Scientist: The target is a four helix bundle protein from Bacteroidota.

Target sequence: MKIEKFEDLEIWKEARELCKFIRSLTRKSDFSKDFKLVGQINGSSGSIMDNIAEGFDRDGNKEFIQFLSIARGSNAETRSQAYRAFDAVYIDQIELDEVLNRTERLRTKIKSLMIYLKNSERKGNKYS

Starting nanobody: AVQLQASGGGFVQPGGSLRLSCAASGFPVSAGNMGWFRQAPGKEREFVSYINILTDRTYYADSVKGRFTISRDNSKNTVYLQMNSLRAEDTATYYCAKSDRMELGESVEDWDYWGQGTQVTVSS

A model of the two together, with the target as the first chain:
Amino acid sequence: MKIEKFEDLEIWKEARELCKFIRSLTRKSDFSKDFKLVGQINGSSGSIMDNIAEGFDRDGNKEFIQFLSIARGSNAETRSQAYRAFDAVYIDQIELDEVLNRTERLRTKIKSLMIYLKNSERKGNKYS
Amino acid sequence: AVQLQASGGGFVQPGGSLRLSCAASGFPVSAGNMGWFRQAPGKEREFVSYINILTDRTYYADSVKGRFTISRDNSKNTVYLQMNSLRAEDTATYYCAKSDRMELGESVEDWDYWGQGTQVTVSS
């Protein structure tokens, strides 16, 4: 079956759920007042979604891999910023662990997709 | 090197259950389309089930839909086929397979790597 749109991608769906969770955290009373960190973490988490979508809509596996690499970097930024929110006592250990779990799953899935795309290119049109 | 090792076959009575395992090495099972095929004596190898890497959706041949379930465990780098309500016509050698293709079909030609088979025999 051919994938026609980025909304069908599992990694995009997971990135979207991470963004929703991050947004809910940034609305907490003390967190919401740190507008710089709120802007940073919503920006970096949003960039995960956006780079997956943009990479999918470009022609070719090489371009998709390039955007996935950017998404992986933004995912790491989001993870780092969650520690900053925790150290500032904006989120508790349970909330931090949830972001850590979600970002680790995304990191692994992005890596697996990049491996898959590289292997698909090496097969040529490997439908032999 | 990609290697696939299928196991878990055996003898079972009609209506029984078996779980097949496909242990993978040389790649993470999350980085390829993974599937099961089977071949009965005197017949061609036929599609049973697969998991699409991009969507995580599962697909089944009409003859097994509702009875068989494909799954994977990334921590064990293993793909499973749970076979319930087995019938005599399910008797076959079962093969696990991997495809790196972007557009994947149910044809044998769409699958790039194959494990050795495991025999499933359903008889009273």
């Amino acid at each position: 079956m051919k994938i026609e749109k980025f909304e069908d991608l599992e990694i995009w769906k997971e990135a979207r759920e991470l963004c929703k969770f991050i947004r809910s955290l940034t609305r907490k009373s003390d967190f919401s007042k740190d507008f710089k960190l709120v802007g940073q973490i919503n920006g970096s988490s949003g960039s995960i979604m956006d780079n997956i979508a943009e990479g999918f809509d470009r022609d070719g596996n090489k371009e998709f891999i390039q955007f996935l690499s950017i998404a992986r970097g933004s995912n790491a930024e989001t993870r780092s910023q969650a520690y900053r929110a925790f150290d500032a006592v904006y989120i508790d250990q349970i909330e931090l662990d949830e972001v850590l779990n979600r970002t680790e799953r995304l990191r692994t899935k992005i890596k697996s997709l990049m491996i898959y795309l590289k292997n698909s290119e090496r097969k040529g049109n490997k439908y032999s | 090197a990609v290697q696939l090792q299928a196991s878990g076959g055996g003898f079972v009575q009609p209506g029984g259950s078996l779980r097949l395992s496909c242990a993978a090495s040389g790649f993470p099972v999350s980085a390829g389309n993974m599937g099961w095929f089977r071949q009965a004596p005197g017949k061609e190898r036929e599609f049973v089930s697969y998991i699409n890497i991009l969507t995580d959706r599962t697909y089944y041949a009409d003859s097994v839909k509702g009875r068989f379930t494909i799954s994977r465990d990334n921590s064990k780098n293993t793909v499973y086929l749970q076979m319930n309500s087995l019938r005599a016509e399910d008797t076959a050698t079962y093969y696990c397979a991997k495809s790196d293709r972007m557009e994947l079909g149910e044809s044998v030609e769409d699958w790039d790597y194959w494990g050795q088979g495991t025999q499933v025999t359903v008889s009273s």

Colleague: The structures and binding outcomes here are all predictions, with no experimental measurements behind them.

Scientist: What does Asp100Leu/Met102Phe, in the binder's CDR3, do?

Colleague: Predicted binding is sharply reduced. Asp100 lies against target Asn119 and has a backbone hydrogen bond with Ser120, while Met102 rests on target Tyr116, Leu117 and Ser120. The mutant has no reliable placement, so neither substitution can be singled out.

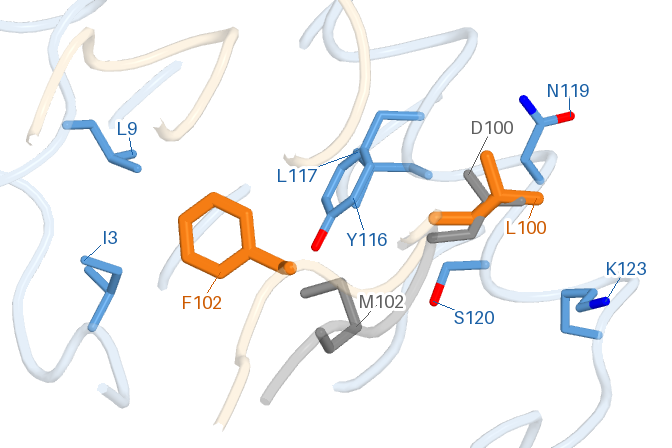
Asp100Leu/Met102Phe is overlaid on the earlier pose near target Tyr116, Asn119 and Ser120, with old side chains gray, new ones orange and target residues blue. Throughout, dashed lines are the polar contacts of just the one model drawn; the description keeps to bonds found in a majority of the models.

Scientist: And Ser30Met/Tyr59His, in CDR1 and CDR2?

Colleague: It is far less likely to bind than the start, by the model. Methionine lacks the hydroxyl of Ser30, which hydrogen-bonds to target Ser112, and histidine shrinks the ring that meets target Met1. Either might matter, but the new contacts are uncertain.

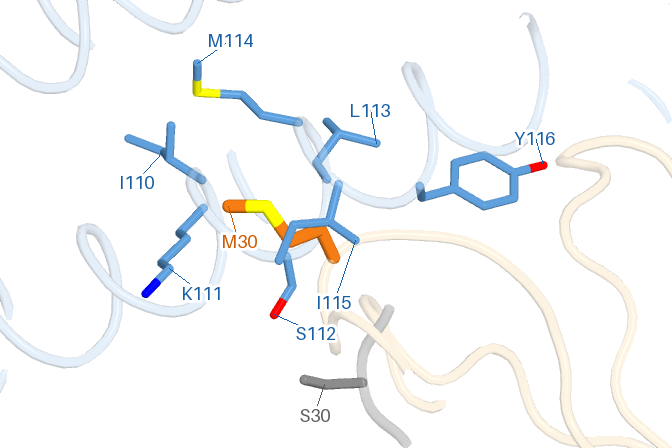
Ser30Met is shown near target Ser112 and Ile115.

Scientist: How does Arg101Gly/Glu103Phe fare?

Colleague: The calculation strongly disfavors it and settles on no clear complex. Arg101 has a backbone hydrogen bond to target Tyr116, and Glu103 a salt bridge to target Lys2. Phenylalanine cannot keep that charge pair, and glycine may loosen the loop.

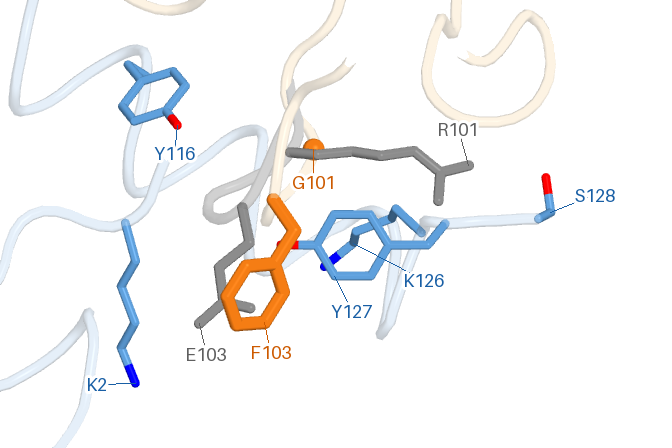
Arg101Gly/Glu103Phe appears with target Lys2, Tyr116 and Ser128.

Scientist: What about Tyr59Ile/Asp100Ser?

Colleague: Predicted affinity falls steeply, so the start remains the running best. The binder gives up the aromatic ring beside target Met1 and the carboxylate near target Asn119. What the smaller replacements touch is unresolved.

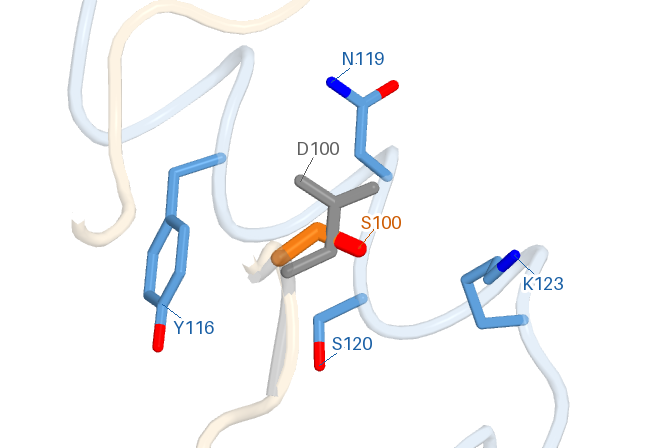
Asp100Ser is drawn beside target Asn119 and Ser120.

Scientist: What happens with Asp56Tyr/Met102Phe?

Colleague: Predicted binding is improved, and this becomes the running best. Asp56 has a salt bridge to target Lys109 but sits close to the like-charged Glu10. Tyr56 lies against both, probably relieving repulsion. Phe102 keeps methionine's contacts with target Tyr116 and Leu117, reaches Arg122 and Lys126, and adds a backbone hydrogen bond to Tyr116. Either substitution could carry the gain.

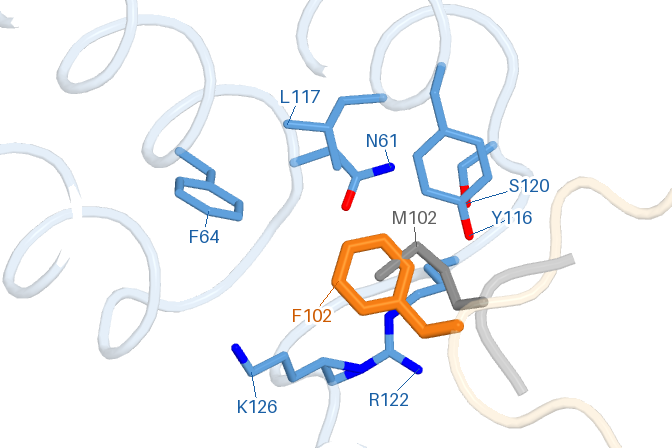
Met102Phe is shown among target Tyr116, Leu117, Arg122 and Lys126.

Scientist: On that background, what does Ser30Met/Asp100Leu give?

Colleague: A large drop in predicted affinity, with no dependable binding geometry. In the running best, Ser30 hydrogen-bonds to target Ser112, and Asp100 has backbone bonds with target Tyr116 and Ser120. Making both positions hydrophobic may unsettle the loops in this setting.

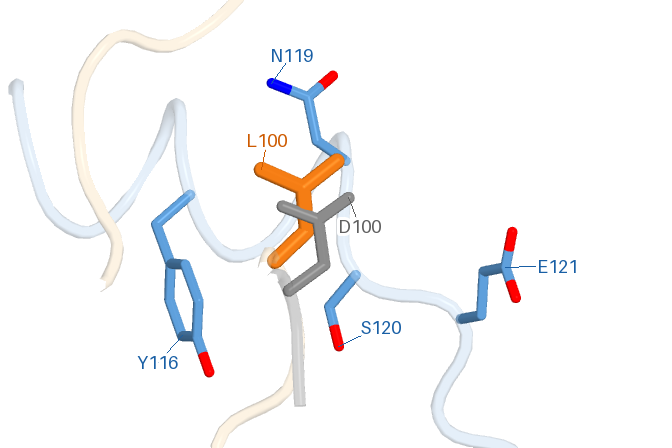
Asp100Leu appears near target Tyr116, Asn119 and Ser120.

Scientist: And Ser30Glu/Thr55Val?

Colleague: The calculation disfavors it. Glu30 holds target Ser112 through a backbone bond, but Val55 touches target Met1 instead of threonine's partners, Ile3 and Asp8. Binder Leu54 also loses target Leu9. New contacts, from binder Asn33 to target Tyr116 and binder Phe102 to target Ile3, apparently do not make up for the disturbed CDR2 packing.

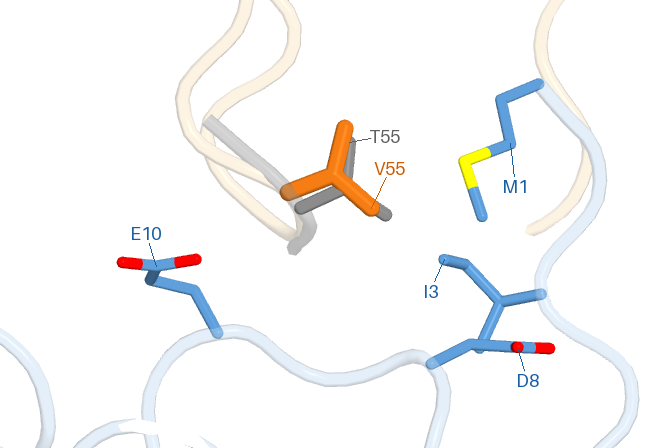
Thr55Val is drawn with target Met1, Ile3 and Asp8.

Scientist: How about Tyr59His/Asp100Leu?

Colleague: By the model, binding is much less likely. Tyr59 has no stable partner in the running best, whereas Asp100 sits against target Asn119 and Ser120. The mutant cannot be placed reliably, so the contacts leave the cause open.

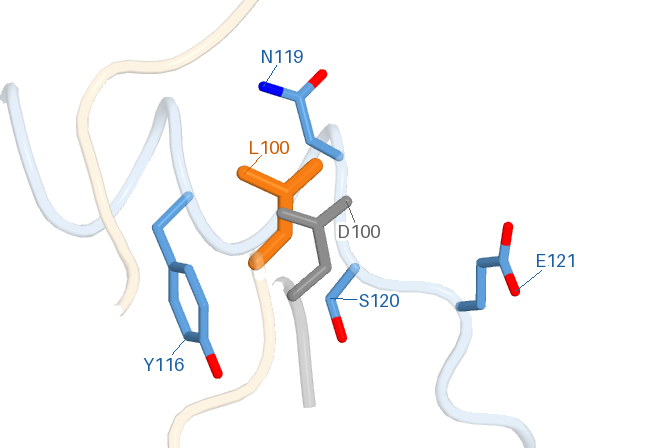
Asp100Leu is shown beside target Asn119, Ser120 and Glu121.

Scientist: What comes of Arg101Ile/Leu104Phe?

Colleague: Predicted binding is greatly reduced, and no convincing complex emerges. Arg101 has its backbone bond with target Tyr116, while Leu104 only grazes target Met1. A beta-branched residue and a bulkier ring might alter the shape of CDR3.

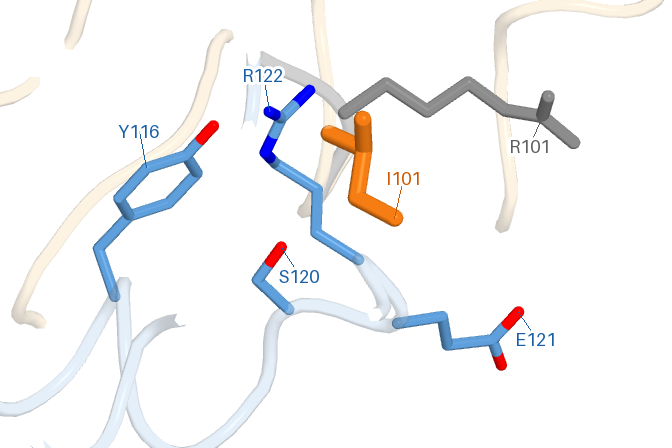
Arg101Ile appears with target Tyr116, Glu121 and Arg122.

Scientist: And Ala31Gly/Leu54Arg?

Colleague: It is heavily disfavored by the calculation. Leu54 nestles among target Ile3, Leu9 and Leu113, its backbone bonded to that of target Glu10. Arginine would bring a charge into that hydrophobic patch, and glycine removes the methyl touching target Ser112 and Ile115. Both are plausible causes, though the mutant's placement is uncertain.

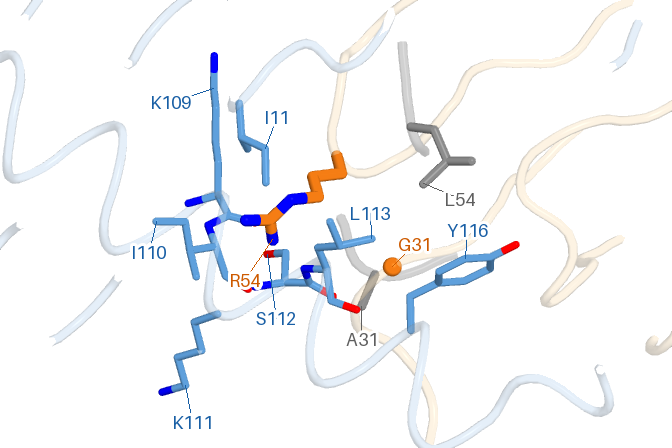
Ala31Gly/Leu54Arg is drawn near target Ser112, Leu113 and Tyr116.

Scientist: What does Ala31Tyr/Tyr56Arg do?

Colleague: Predicted affinity falls a long way, leaving no trustworthy structure. Tyrosine may be too large for alanine's place against target Ser112 and Ile115. Arg56 could pair with target Glu10, but would also face the positive Lys109.

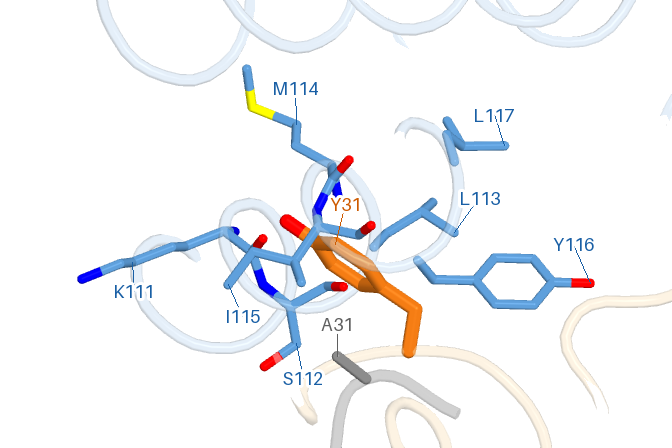
Ala31Tyr is shown against target Ser112, Ile115 and Tyr116.

Scientist: What about Asp100Leu/Ser107Gly?

Colleague: Predicted binding is essentially unchanged, and the mutant is not carried forward. Leu100 adds packing against target Tyr116 and trades a backbone bond with Ser120 for one with Asn125, while binder Ala31 loses target Ser112. Binder position 107 has no lasting contact either way. Leucine can evidently be accommodated at 100.

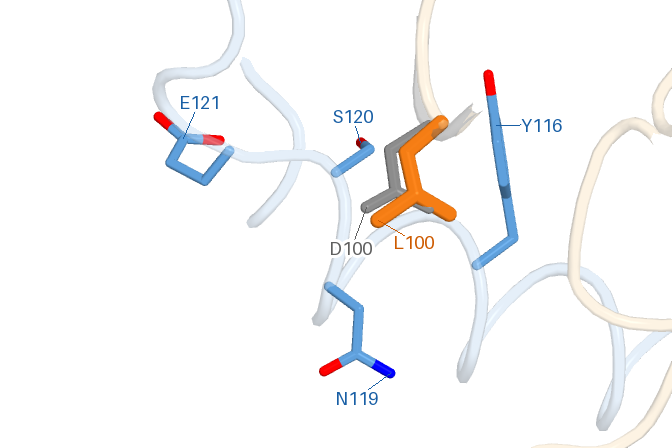
Asp100Leu appears among target Tyr116, Asn119 and Ser120.

Scientist: How does Ser99Thr/Arg101Ser compare?

Colleague: It is less likely to bind, by the model. Ser101 preserves the backbone bond to target Tyr116, and binder Asn33 gains a hydrogen bond to that residue. However, Thr99 loses serine's faint touch on it, and binder Glu103 leaves target Lys2, which may account for the decline.

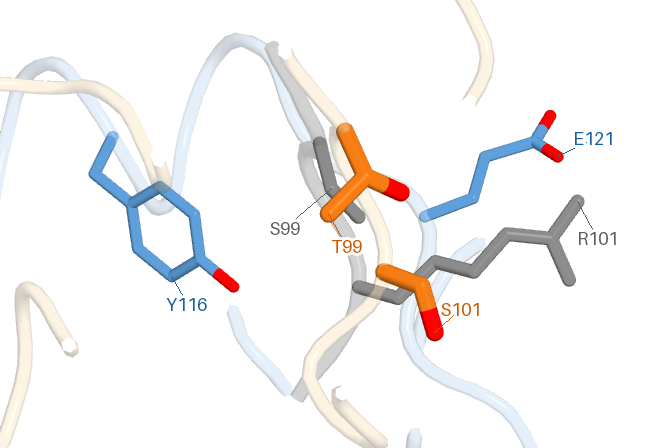
Ser99Thr/Arg101Ser is drawn with target Tyr116 and Glu121.

Scientist: And Phe102Leu/Glu103Phe?

Colleague: Predicted binding is severely reduced. This removes the ring lying against target Tyr116, Leu117, Arg122 and Lys126, along with the acid beside target Lys2. The new contacts cannot be read, but a ring one position along seems no substitute.

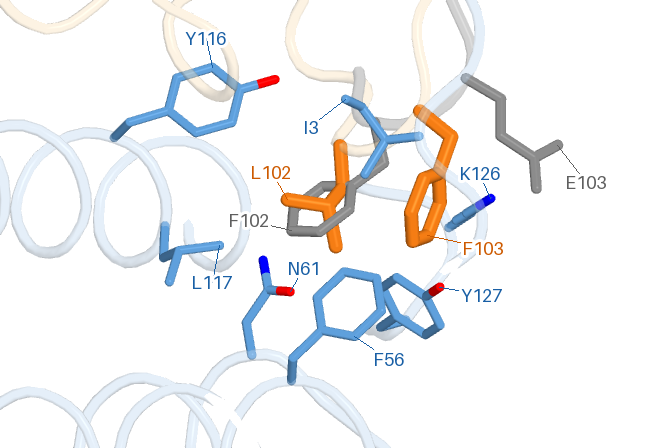
Phe102Leu/Glu103Phe is shown near target Tyr116, Leu117 and Lys126.

Scientist: What is the result for Ala31Asn/Gly32Met?

Colleague: The calculation strongly disfavors it, with no settled placement. Ala31 fits against target Ser112 and Ile115, and Gly32 just brushes target Tyr116. Two larger side chains may crowd this helix face.

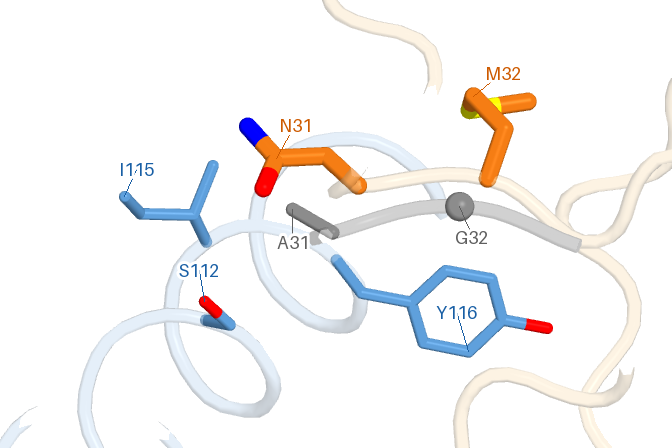
Ala31Asn/Gly32Met appears beside target Ser112, Ile115 and Tyr116.

Scientist: What about Ser30Met/Ile53Val?

Colleague: Predicted affinity rises, making this the running best. Met30 exchanges the hydrogen bond to target Ser112 for packing against Lys109, whose long aliphatic stem could suit methionine. Val53 keeps isoleucine's contact with target Tyr116. The gain comes despite binder Arg101 nearing the positive target Lys123, and it cannot be assigned to one substitution.

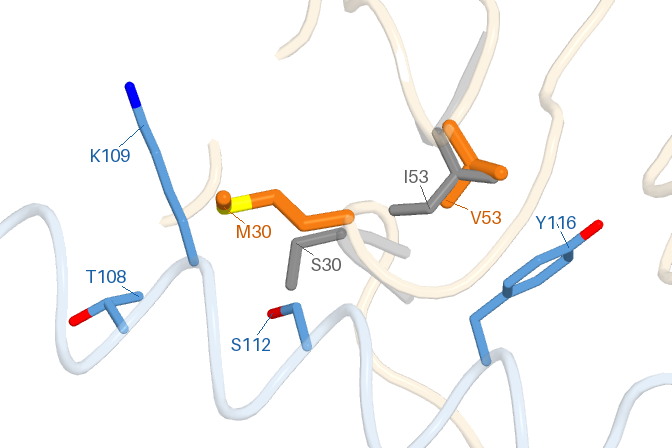
Ser30Met/Ile53Val is drawn with target Lys109, Ser112 and Tyr116.

Scientist: With those in place, how does Tyr59His/Asp100Leu do?

Colleague: It is again far less likely to bind, by the model. In this running best, Tyr59 contacts target Met1 and Asp100 contacts target Asn119, while the mutant's arrangement is unclear. Since leucine is tolerated alongside Ser107Gly, losing the tyrosine is a reasonable suspect, though unproven.

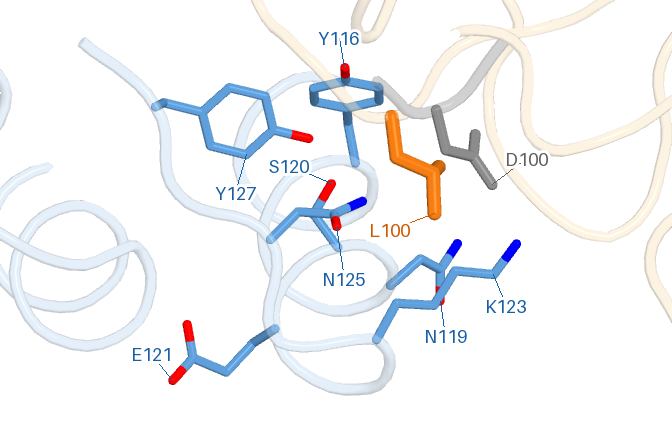
Asp100Leu is shown near target Tyr116, Asn119 and Lys123.

Scientist: And Gly32Ala/Asp100Leu?

Colleague: The calculation favors it, and both substitutions are kept. Where Asp100 touches only target Asn119, Leu100 lies against Tyr116, Asn119 and Ser120, with a backbone bond to Tyr116. Ala32, like glycine, only skims Tyr116. Binder Phe102 gains target Ile3, and binder Arg101 is no longer close to target Lys123. Broader packing and less repulsion may explain the pair's advantage.

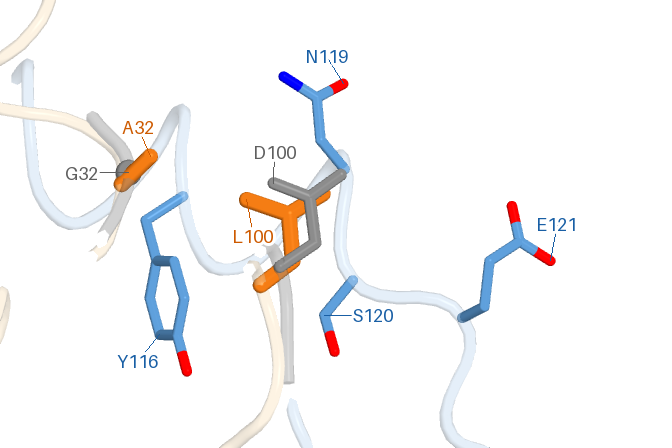
Gly32Ala/Asp100Leu appears with target Tyr116, Asn119 and Ser120.

Scientist: Which design is best overall?

Colleague: The one carrying Ser30Met/Gly32Ala/Ile53Val/Asp56Tyr/Asp100Leu/Met102Phe. Its predicted binding is greatly improved over the start, and its interface is modelled with confidence.

Final sequence: AVQLQASGGGFVQPGGSLRLSCAASGFPVMAANMGWFRQAPGKEREFVSYINVLTYRTYYADSVKGRFTISRDNSKNTVYLQMNSLRAEDTATYYCAKSLRFELGESVEDWDYWGQGTQVTVSS

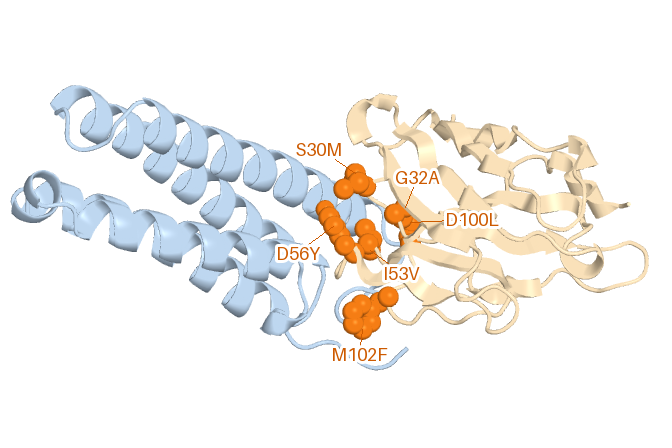
The whole final complex shows the target in pale blue and the binder in pale orange, with side chains that differ from the start as orange spheres.

Scientist: So what does this target want from a binder?

Colleague: The predictions favor hydrophobic packing around target Tyr116, supplied by binder Ala31, Val53, Leu54 and Leu100, with backbone hydrogen bonds from positions 100 and 101. They also favor an aromatic ring at binder 102, which ends up against target Ile3 and Tyr127. In CDR2, the preferred set is Leu54 on target Leu9, Thr55 on target Asp8, Arg57 forming a salt bridge with that same aspartate, and Tyr59 on target Met1. At binder 56, neutral tyrosine seems to suit the opposite charges of target Glu10 and Lys109.

Mutants are disfavored when they put bulk at binder 31 and 32 or arginine at 54 or 56, or replace Thr55, Tyr59, Arg101 or Glu103, although each such substitution comes paired with another. Context matters too: Met30 and Leu100 together sharply reduce predicted binding on an earlier background, yet both belong to the best design, so the predictions favor them in the company of Ala32 and Val53.